Student: How does a binder grip a site that mixes charged side chains, exposed backbone and a few hydrophobic groups? The target is a DUF6968 domain-containing protein from Pseudomonadota, and the binder is a nanobody.

Target: MIETPFVDRRFELDGGELIVRFFAPSKAPGGEFQCPYVIGWPEREVRRYACGEDGLQALMLAMRTVHSDLVESDAYKAGRLTWCDQADLDLPPTWGVGPLYDRPPQP

Starting nanobody: QVQLVESGGGLVQPGGSLRLSCAASRSISGLFIMGWYRQAPGKERESVASHFSSGRIYYADSVKGRFTISRDNAKNTVYLQMNSLKPEDTAVYYCTTLDQYDSGRSWGQGTQVTVSS

The two are predicted to dock like this:
Amino acid sequence: MIETPFVDRRFELDGGELIVRFFAPSKAPGGEFQCPYVIGWPEREVRRYACGEDGLQALMLAMRTVHSDLVESDAYKAGRLTWCDQADLDLPPTWGVGPLYDRPPQP
Amino acid sequence: QVQLVESGGGLVQPGGSLRLSCAASRSISGLFIMGWYRQAPGKERESVASHFSSGRIYYADSVKGRFTISRDNAKNTVYLQMNSLKPEDTAVYYCTTLDQYDSGRSWGQGTQVTVSS
Repeated sequence: MIETPFVDRRFELDGGELIVRFFAPSKAPGGEFQCPYVIGWPEREVRRYACGEDGLQALMLAMRTVHSDLVESDAYKAGRLTWCDQADLDLPPTWGVGPLYDRPPQP
Repeated sequence: QVQLVESGGGLVQPGGSLRLSCAASRSISGLFIMGWYRQAPGKERESVASHFSSGRIYYADSVKGRFTISRDNAKNTVYLQMNSLKPEDTAVYYCTTLDQYDSGRSWGQGTQVTVSS
């Protein structure tokens, strides 16, 4: 049982929060790495994991799967789900860019 | 959902060989892992071998050098060649698949392997 999340993100949803939790990737008995995650929808939690060749890939794929699930949700499509008051949820594969990360290019 | 059907189990003397087969209901070339687990009476299910889509192969320490996993994509089948069998290899052997994105794992019904004199 996984008790403490490795990292989380709190999204704005309908005046409250949607909390997504990622748990530390670990090597499974079959040699793959697994990254468990929980999407805390108000009506029910979604508990899954993603798998990878190593812990980093498993984590990246967990985040990518969460991104896909969130943008396909009715709440997102209705504009009720945001992060830092923006529709860009900053999850893979198009993450780490935009106003929150931008500094003018070099030098 | 992938349906898996194992075959090739049976009774064999110590030092003998068996070849397990696992036929999948759909193409196996896109699955992240095709592999084998086993469960002996009174013990937890344990990994035996895994064939990754990347081509990487994993074996449990207890079977390295004796067991070989392979696959035939044209037949949607994965194999476990078991040589130099020991009484400790006695277990129900399960074929398994794992999808990378859906946290989905599928299991076959299992096939009994008994190594006894």

Tutor: Polar groups that lose their water need new partners, while nonpolar surfaces need a close fit. Here that means the target's loop at Pro29 and Gly30, strands bearing Glu32, Tyr49 and Cys51, and a helix bearing Leu61. Numbering is sequential along each chain, with no antibody scheme. All structures and effects on binding are computed, not measured.

Student: The first step is p.Ser103Gln in the binder's CDR3, where serine has no consistent contact. What happens?

Tutor: Predicted binding is essentially unchanged. Glutamine only grazes the target's Arg48, probably too lightly to matter, and the starting design remains the baseline.

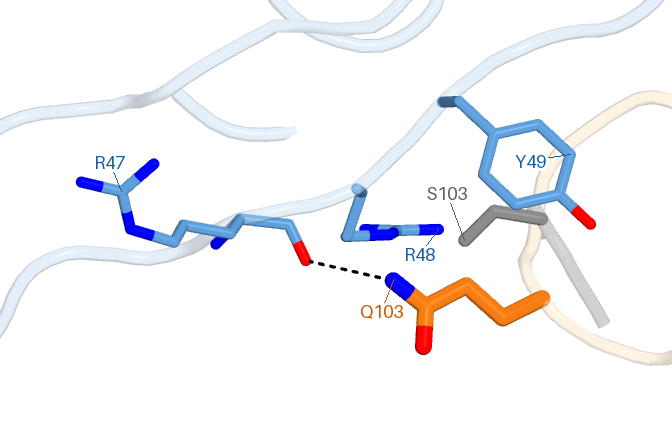
The p.Ser103Gln mutation, with the old side chain gray, the new one orange, and target Arg47, Arg48 and Tyr49 blue. Throughout, dashed lines are the polar contacts of just the one model drawn; the text goes by what most predictions agree on, which may be fewer bonds.

Student: Binder Tyr101, also in CDR3, rests against target Leu61. What about p.Tyr101Phe?

Tutor: The modelled interface holds level, so the baseline stays. Phenylalanine keeps the Leu61 contact, suggesting that the hydroxyl adds little.

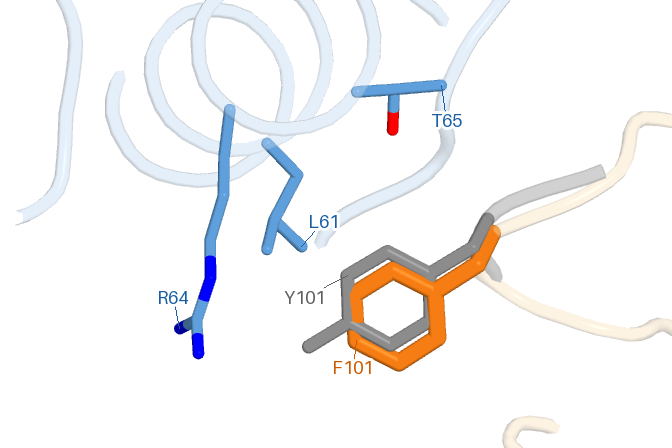
The p.Tyr101Phe mutation beside target Leu61, Arg64 and Thr65.

Student: In CDR2, Tyr58 hydrogen-bonds to the target's Pro29 backbone and covers its Gly30 and Gly31. How does p.Tyr58Leu fare?

Tutor: It is a comparable predicted binder and is not kept. Leucine contacts only Gly31, and binder Ser47 and Arg56 lose hydrogen bonds to the target's Pro29 and Gly31 backbone. Those interactions appear dispensable here.

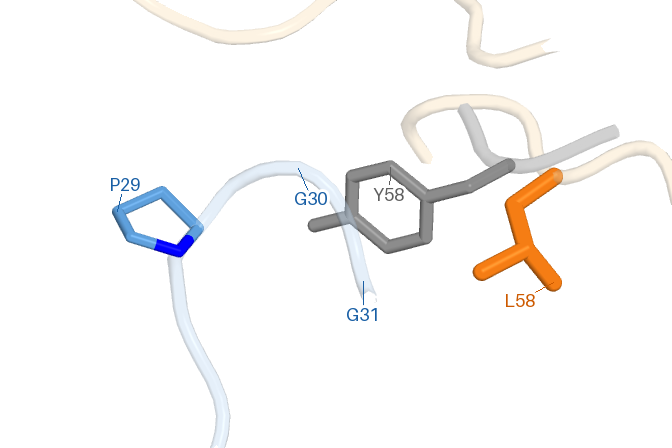
The p.Tyr58Leu mutation near target Pro29, Gly30 and Gly31.

Student: Next come p.Gly30Ser and p.Ile33Gln in CDR1, with p.Asp99Gly in CDR3. The binder's Gly30 has no regular partner, Ile33 lies against target Glu32, and Asp99 brushes target Cys51.

Tutor: The modelled interface improves, and all three enter the baseline. Gln33 hydrogen-bonds to the target's Glu32 and Gly30 backbone, while binder Ser30 stays unengaged and Gly99 still brushes Cys51. An amide plausibly suits that polar patch better than a hydrocarbon, but no single mutation can be credited.

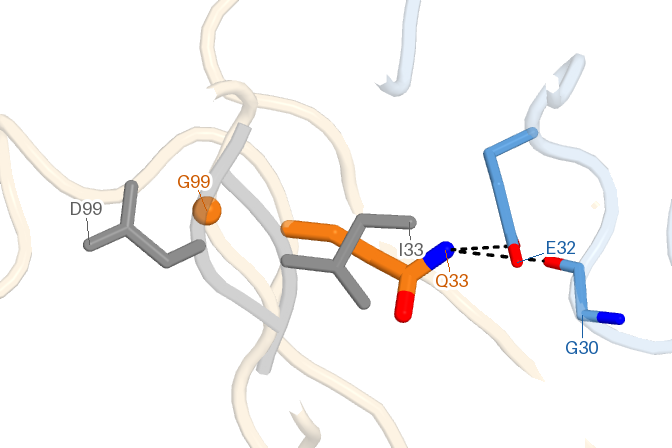
The p.Ile33Gln and p.Asp99Gly mutations with target Gly30 and Glu32.

Student: What about p.Gln33Lys, p.Phe52Arg, p.Tyr58Ala and p.Asp102Glu together? Gln33 and Tyr58 make the contacts just described, Phe52 in CDR2 covers target Gly31 and Glu32, and Asp102 in CDR3 skims target Tyr49.

Tutor: Predicted binding is far weaker, and the set is dropped. No reliable pose emerges, so new contacts cannot be read. Removing two aromatic rings may cost more than added positive charge gains near Glu32.

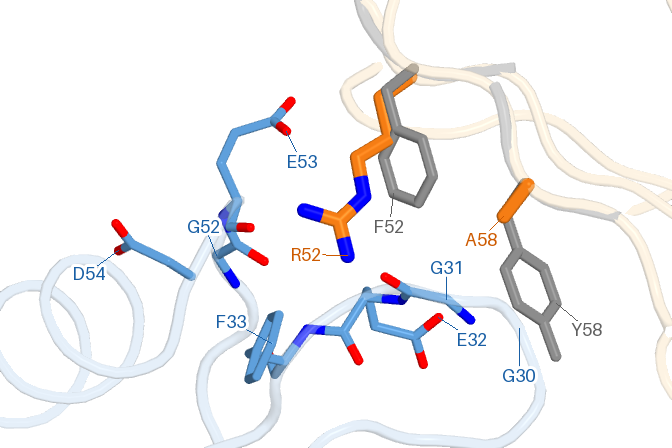
The p.Phe52Arg and p.Tyr58Ala mutations, overlaid on the earlier pose, near target Gly30, Gly31, Glu32 and Glu53.

Student: Another step combines p.Ser50Asn, p.Phe52Tyr and p.Leu98Phe. Besides Phe52's contacts, Ser50 in CDR2 hydrogen-bonds to the target's Gly30 backbone, and Leu98 in CDR3 touches target Glu32 and Cys51.

Tutor: This is a much poorer predicted binder, with no dependable placement, so the baseline stands. All three side chains grow, which might crowd the interface, though their effects cannot be separated.

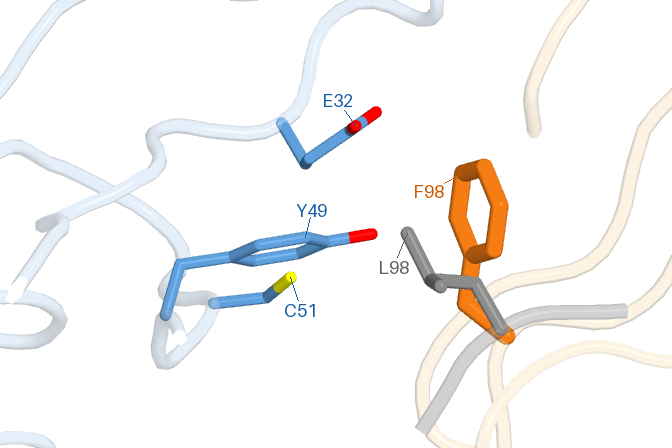
The p.Leu98Phe mutation, overlaid on the earlier pose, with target Glu32, Tyr49 and Cys51.

Student: And p.Leu98Lys alone, replacing that leucine against Glu32 and Cys51?

Tutor: Predicted binding stays about the same, and leucine remains. Lysine hydrogen-bonds to target Tyr49 and lies along Tyr49 and Cys51. Binder Gln33 and Ser54 gain packing against target Glu32 and Glu53, respectively, but binder Arg56 approaches the similarly charged target Lys27. Gains and costs may cancel.

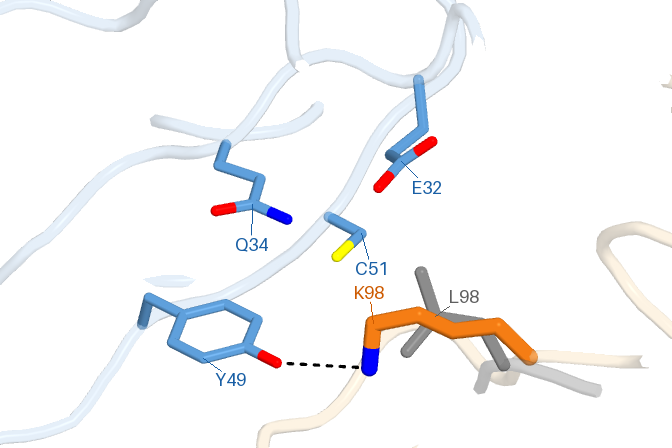
The p.Leu98Lys mutation among target Glu32, Gln34, Tyr49 and Cys51.

Student: Now take p.Phe52Thr, p.Asp102Phe, p.Ser103Val and p.Arg105Pro. Phe52 covers target Gly31 and Glu32, Asp102 and Ser103 lightly touch target Tyr49, and Arg105 in CDR3 forms a salt bridge with Glu32.

Tutor: The set is predicted to destabilize the complex severely and is discarded. Without a trustworthy pose, lost aromatic packing and a reshaped CDR3 are only possible explanations.

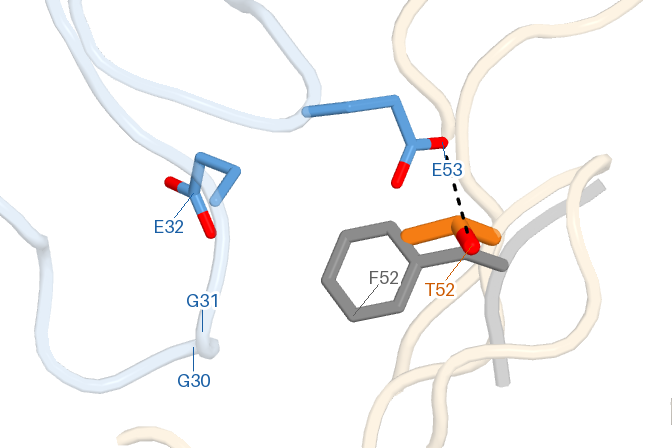
The p.Phe52Thr mutation near target Gly30, Gly31, Glu32 and Glu53.

Student: What of p.Phe32Ile, p.Leu98Arg and p.Gly104Glu? Phe32 in CDR1 spans target Glu32, Cys51, Gly52 and Glu53. Leu98 shares the first two, and Gly104 in CDR3 grazes target Tyr49.

Tutor: The modelled interface deteriorates sharply, leaving the binder's position uncertain and the baseline unchanged. Isoleucine may be unable to cover what the flat ring does, but either accompanying mutation could be responsible.

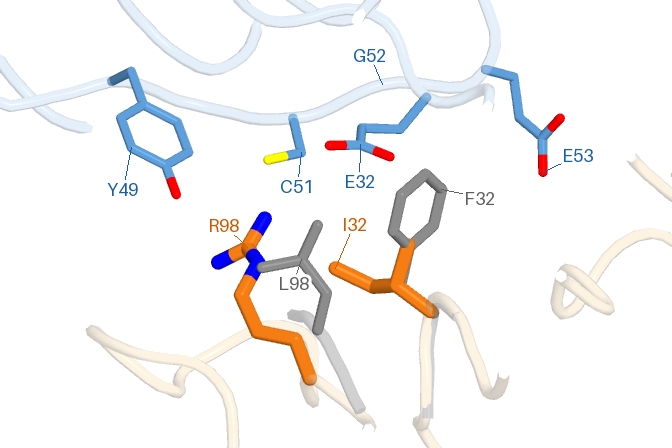
The p.Phe32Ile and p.Leu98Arg mutations, overlaid on the earlier pose, with target Glu32, Tyr49, Cys51, Gly52 and Glu53.

Student: Ser54 in CDR2 hydrogen-bonds to target Glu53. What does p.Ser54Arg do?

Tutor: Predicted binding is weaker, so serine stays. Arginine rests against Glu53, as binder Phe52 now does, but forms neither a hydrogen bond nor a salt bridge. A short donor seems to fit this spot better than a long, oppositely charged one.

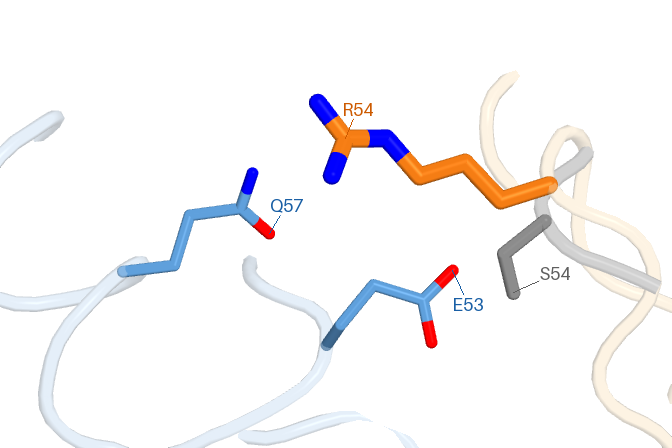
The p.Ser54Arg mutation beside target Glu53 and Gln57.

Student: What about p.Tyr58Glu, replacing the tyrosine that contacts target Pro29, Gly30 and Gly31?

Tutor: It yields a far poorer predicted binder with no credible pose, and is set aside. Since leucine is tolerated, the difficulty may be accommodating a charge in these surroundings, more than losing the ring.

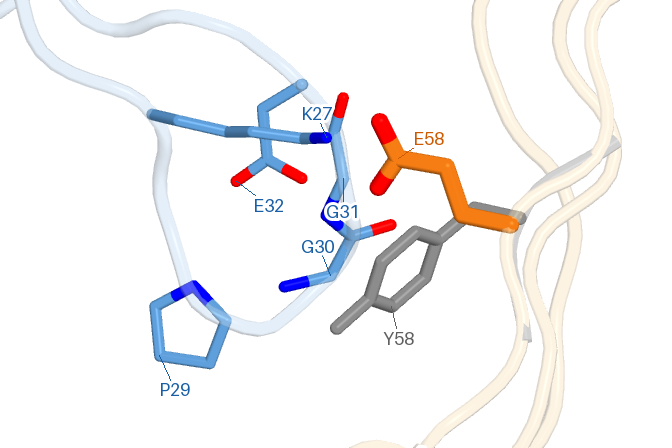
The p.Tyr58Glu mutation, overlaid on the earlier pose, near target Lys27, Pro29, Gly30 and Gly31.

Student: The next step joins p.Ser53Arg, p.Ile57Thr, p.Tyr58Glu and p.Ser103Gln. Ser53 and Ile57 in CDR2 have no lasting contacts, Tyr58 lies over that same target loop, and Ser103 skims target Tyr49.

Tutor: Together they are predicted to stabilize the complex, and they become the baseline. Glu58 forms a salt bridge with target Lys27 and touches Gly31. Gln103 meets target Arg48 and hydrogen-bonds through its backbone to Tyr49, while Arg53 and Thr57 remain unengaged. Binder Phe52 gains contact with target Glu53, although binder Ser47 loses its Pro29 bond and Arg56 nears Lys27. Glu58 evidently depends on its companions, and the contacts do not reveal which one matters.

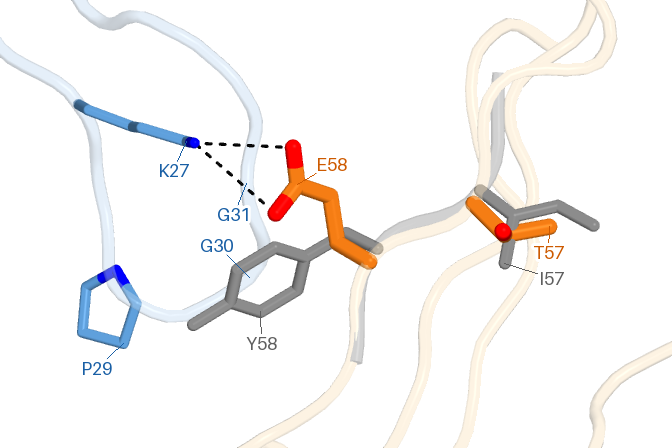
The p.Tyr58Glu and p.Ile57Thr mutations with target Lys27, Pro29, Gly30 and Gly31.

Student: Gln100 in CDR3 hydrogen-bonds to the target's Cys51 backbone and Gln57, and nestles against Cys51 and Leu61. How does p.Gln100Ile compare?

Tutor: Predicted binding becomes much weaker, so glutamine is retained. Isoleucine keeps only the Leu61 contact, and even the backbone-to-backbone bond with Cys51 disappears. The amide probably anchors this loop in a way that a branched hydrocarbon cannot.

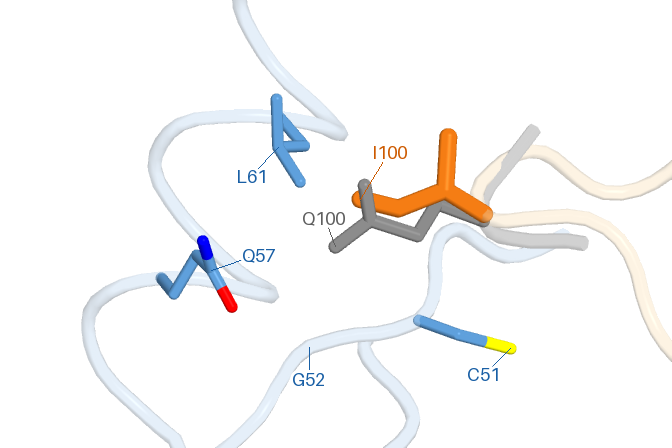
The p.Gln100Ile mutation among target Cys51, Gly52, Gln57 and Leu61.

Student: What does p.Leu98Lys do on this baseline, where leucine still touches target Glu32 and Cys51?

Tutor: It makes a better predicted binder and is carried forward. Lysine again hydrogen-bonds to target Tyr49 and lies against it, and binder Ser54 adds a backbone hydrogen bond to target Glu53. Arg56 is already near Lys27, so perhaps the gain now comes without that added cost.

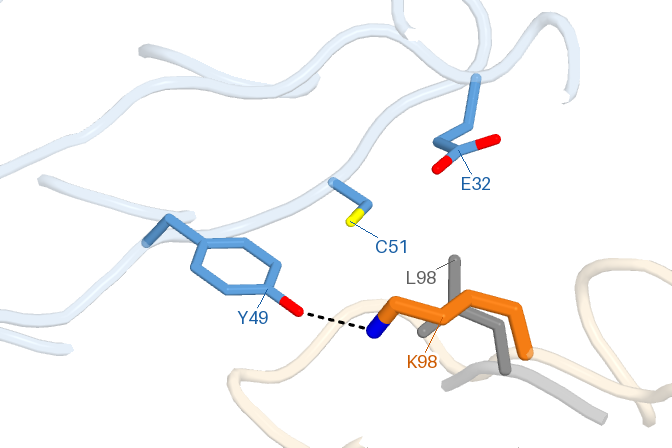
The p.Leu98Lys mutation with target Glu32, Tyr49 and Cys51.

Student: And p.Arg105Pro, at the arginine that pairs with target Glu32?

Tutor: The modelled interface is about as good as before, and the baseline keeps arginine. Proline makes no persistent contact, while binder Gln33 gains packing against Glu32. The salt bridge appears expendable, perhaps because Glu32 has other partners.

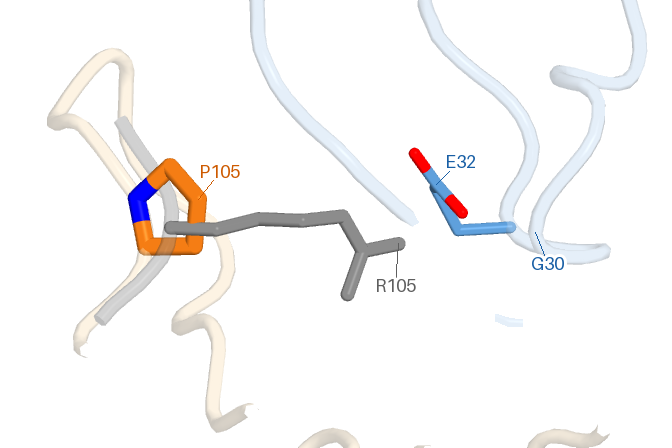
The p.Arg105Pro mutation near target Gly30 and Glu32.

Student: Consider p.Gln33Arg, p.Phe52Trp, p.Tyr101Ile and p.Asp102Phe. Gln33 bonds to target Gly30 and Glu32, Phe52 covers Gly31, Glu32 and Glu53, and Tyr101 touches Leu61. Asp102 now lies against target Arg48 and Tyr49, hydrogen-bonding to the Tyr49 backbone.

Tutor: Predicted binding is far weaker, with no convincing pose, and none is kept. Extra bulk near Glu32 or disturbed bonding to Tyr49 could contribute, but the cause is unresolved.

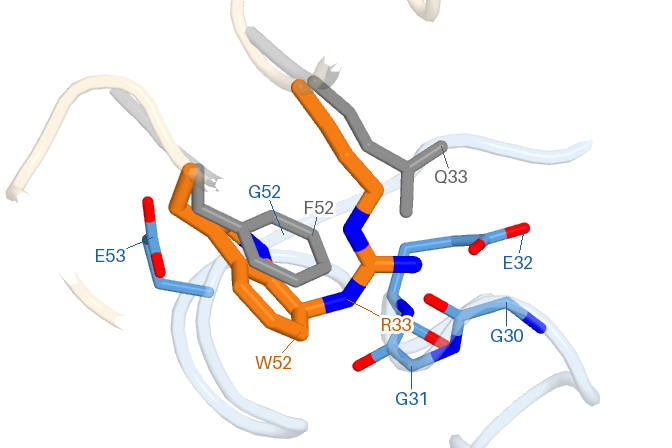
The p.Phe52Trp and p.Gln33Arg mutations, overlaid on the earlier pose, near target Gly30, Gly31, Glu32 and Glu53.

Student: Which design comes out best overall?

Tutor: The one carrying p.Gly30Ser, p.Ile33Gln, p.Ser53Arg, p.Ile57Thr, p.Tyr58Glu, p.Leu98Lys, p.Asp99Gly and p.Ser103Gln. It is a far better predicted binder than the start, with a confidently modelled interface.

Final nanobody: QVQLVESGGGLVQPGGSLRLSCAASRSISSLFQMGWYRQAPGKERESVASHFRSGRTEYADSVKGRFTISRDNAKNTVYLQMNSLKPEDTAVYYCTTKGQYDQGRSWGQGTQVTVSS

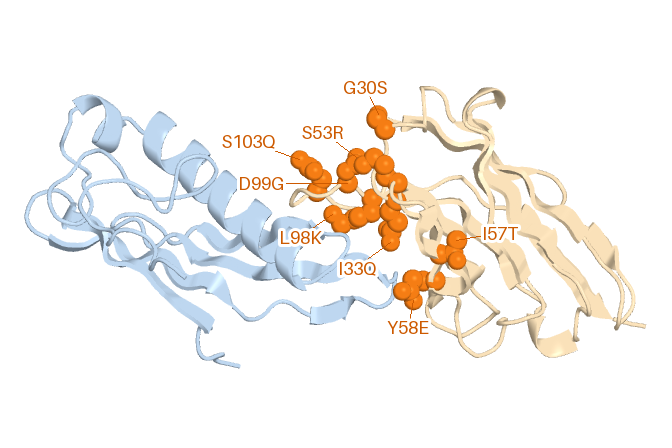
The whole final complex, with the target pale blue, the binder pale orange, and side chains that differ from the start as orange spheres.

Student: So what does this target want from a binder?

Tutor: The predictions favor well-placed hydrogen bonds, many to exposed backbone, supported by aromatic packing. Single mutations argue most clearly for binder Gln100, whose amide sits by target Cys51 and Gln57, and for small, polar Ser54 beside target Glu53. Binder Gln33 and Ser50 meet the target's Gly30 backbone, Arg56 pairs with target Glu53, and Asp102 and Gln103 bond to target Tyr49.

The binder's Phe32 and Phe52 cover the surface around target Glu32 and Glu53. Every variant replacing either is a much poorer predicted binder, although neither is changed alone. Either tyrosine or phenylalanine serves at binder position 101 against target Leu61.

Charges are favored conditionally: binder Glu58 facing target Lys27 and Lys98 against target Tyr49 belong to improved designs only alongside other mutations. The predictions argue against introducing Glu58 alone, putting a branched hydrocarbon at position 100, or placing arginine at 54 merely because a glutamate is nearby.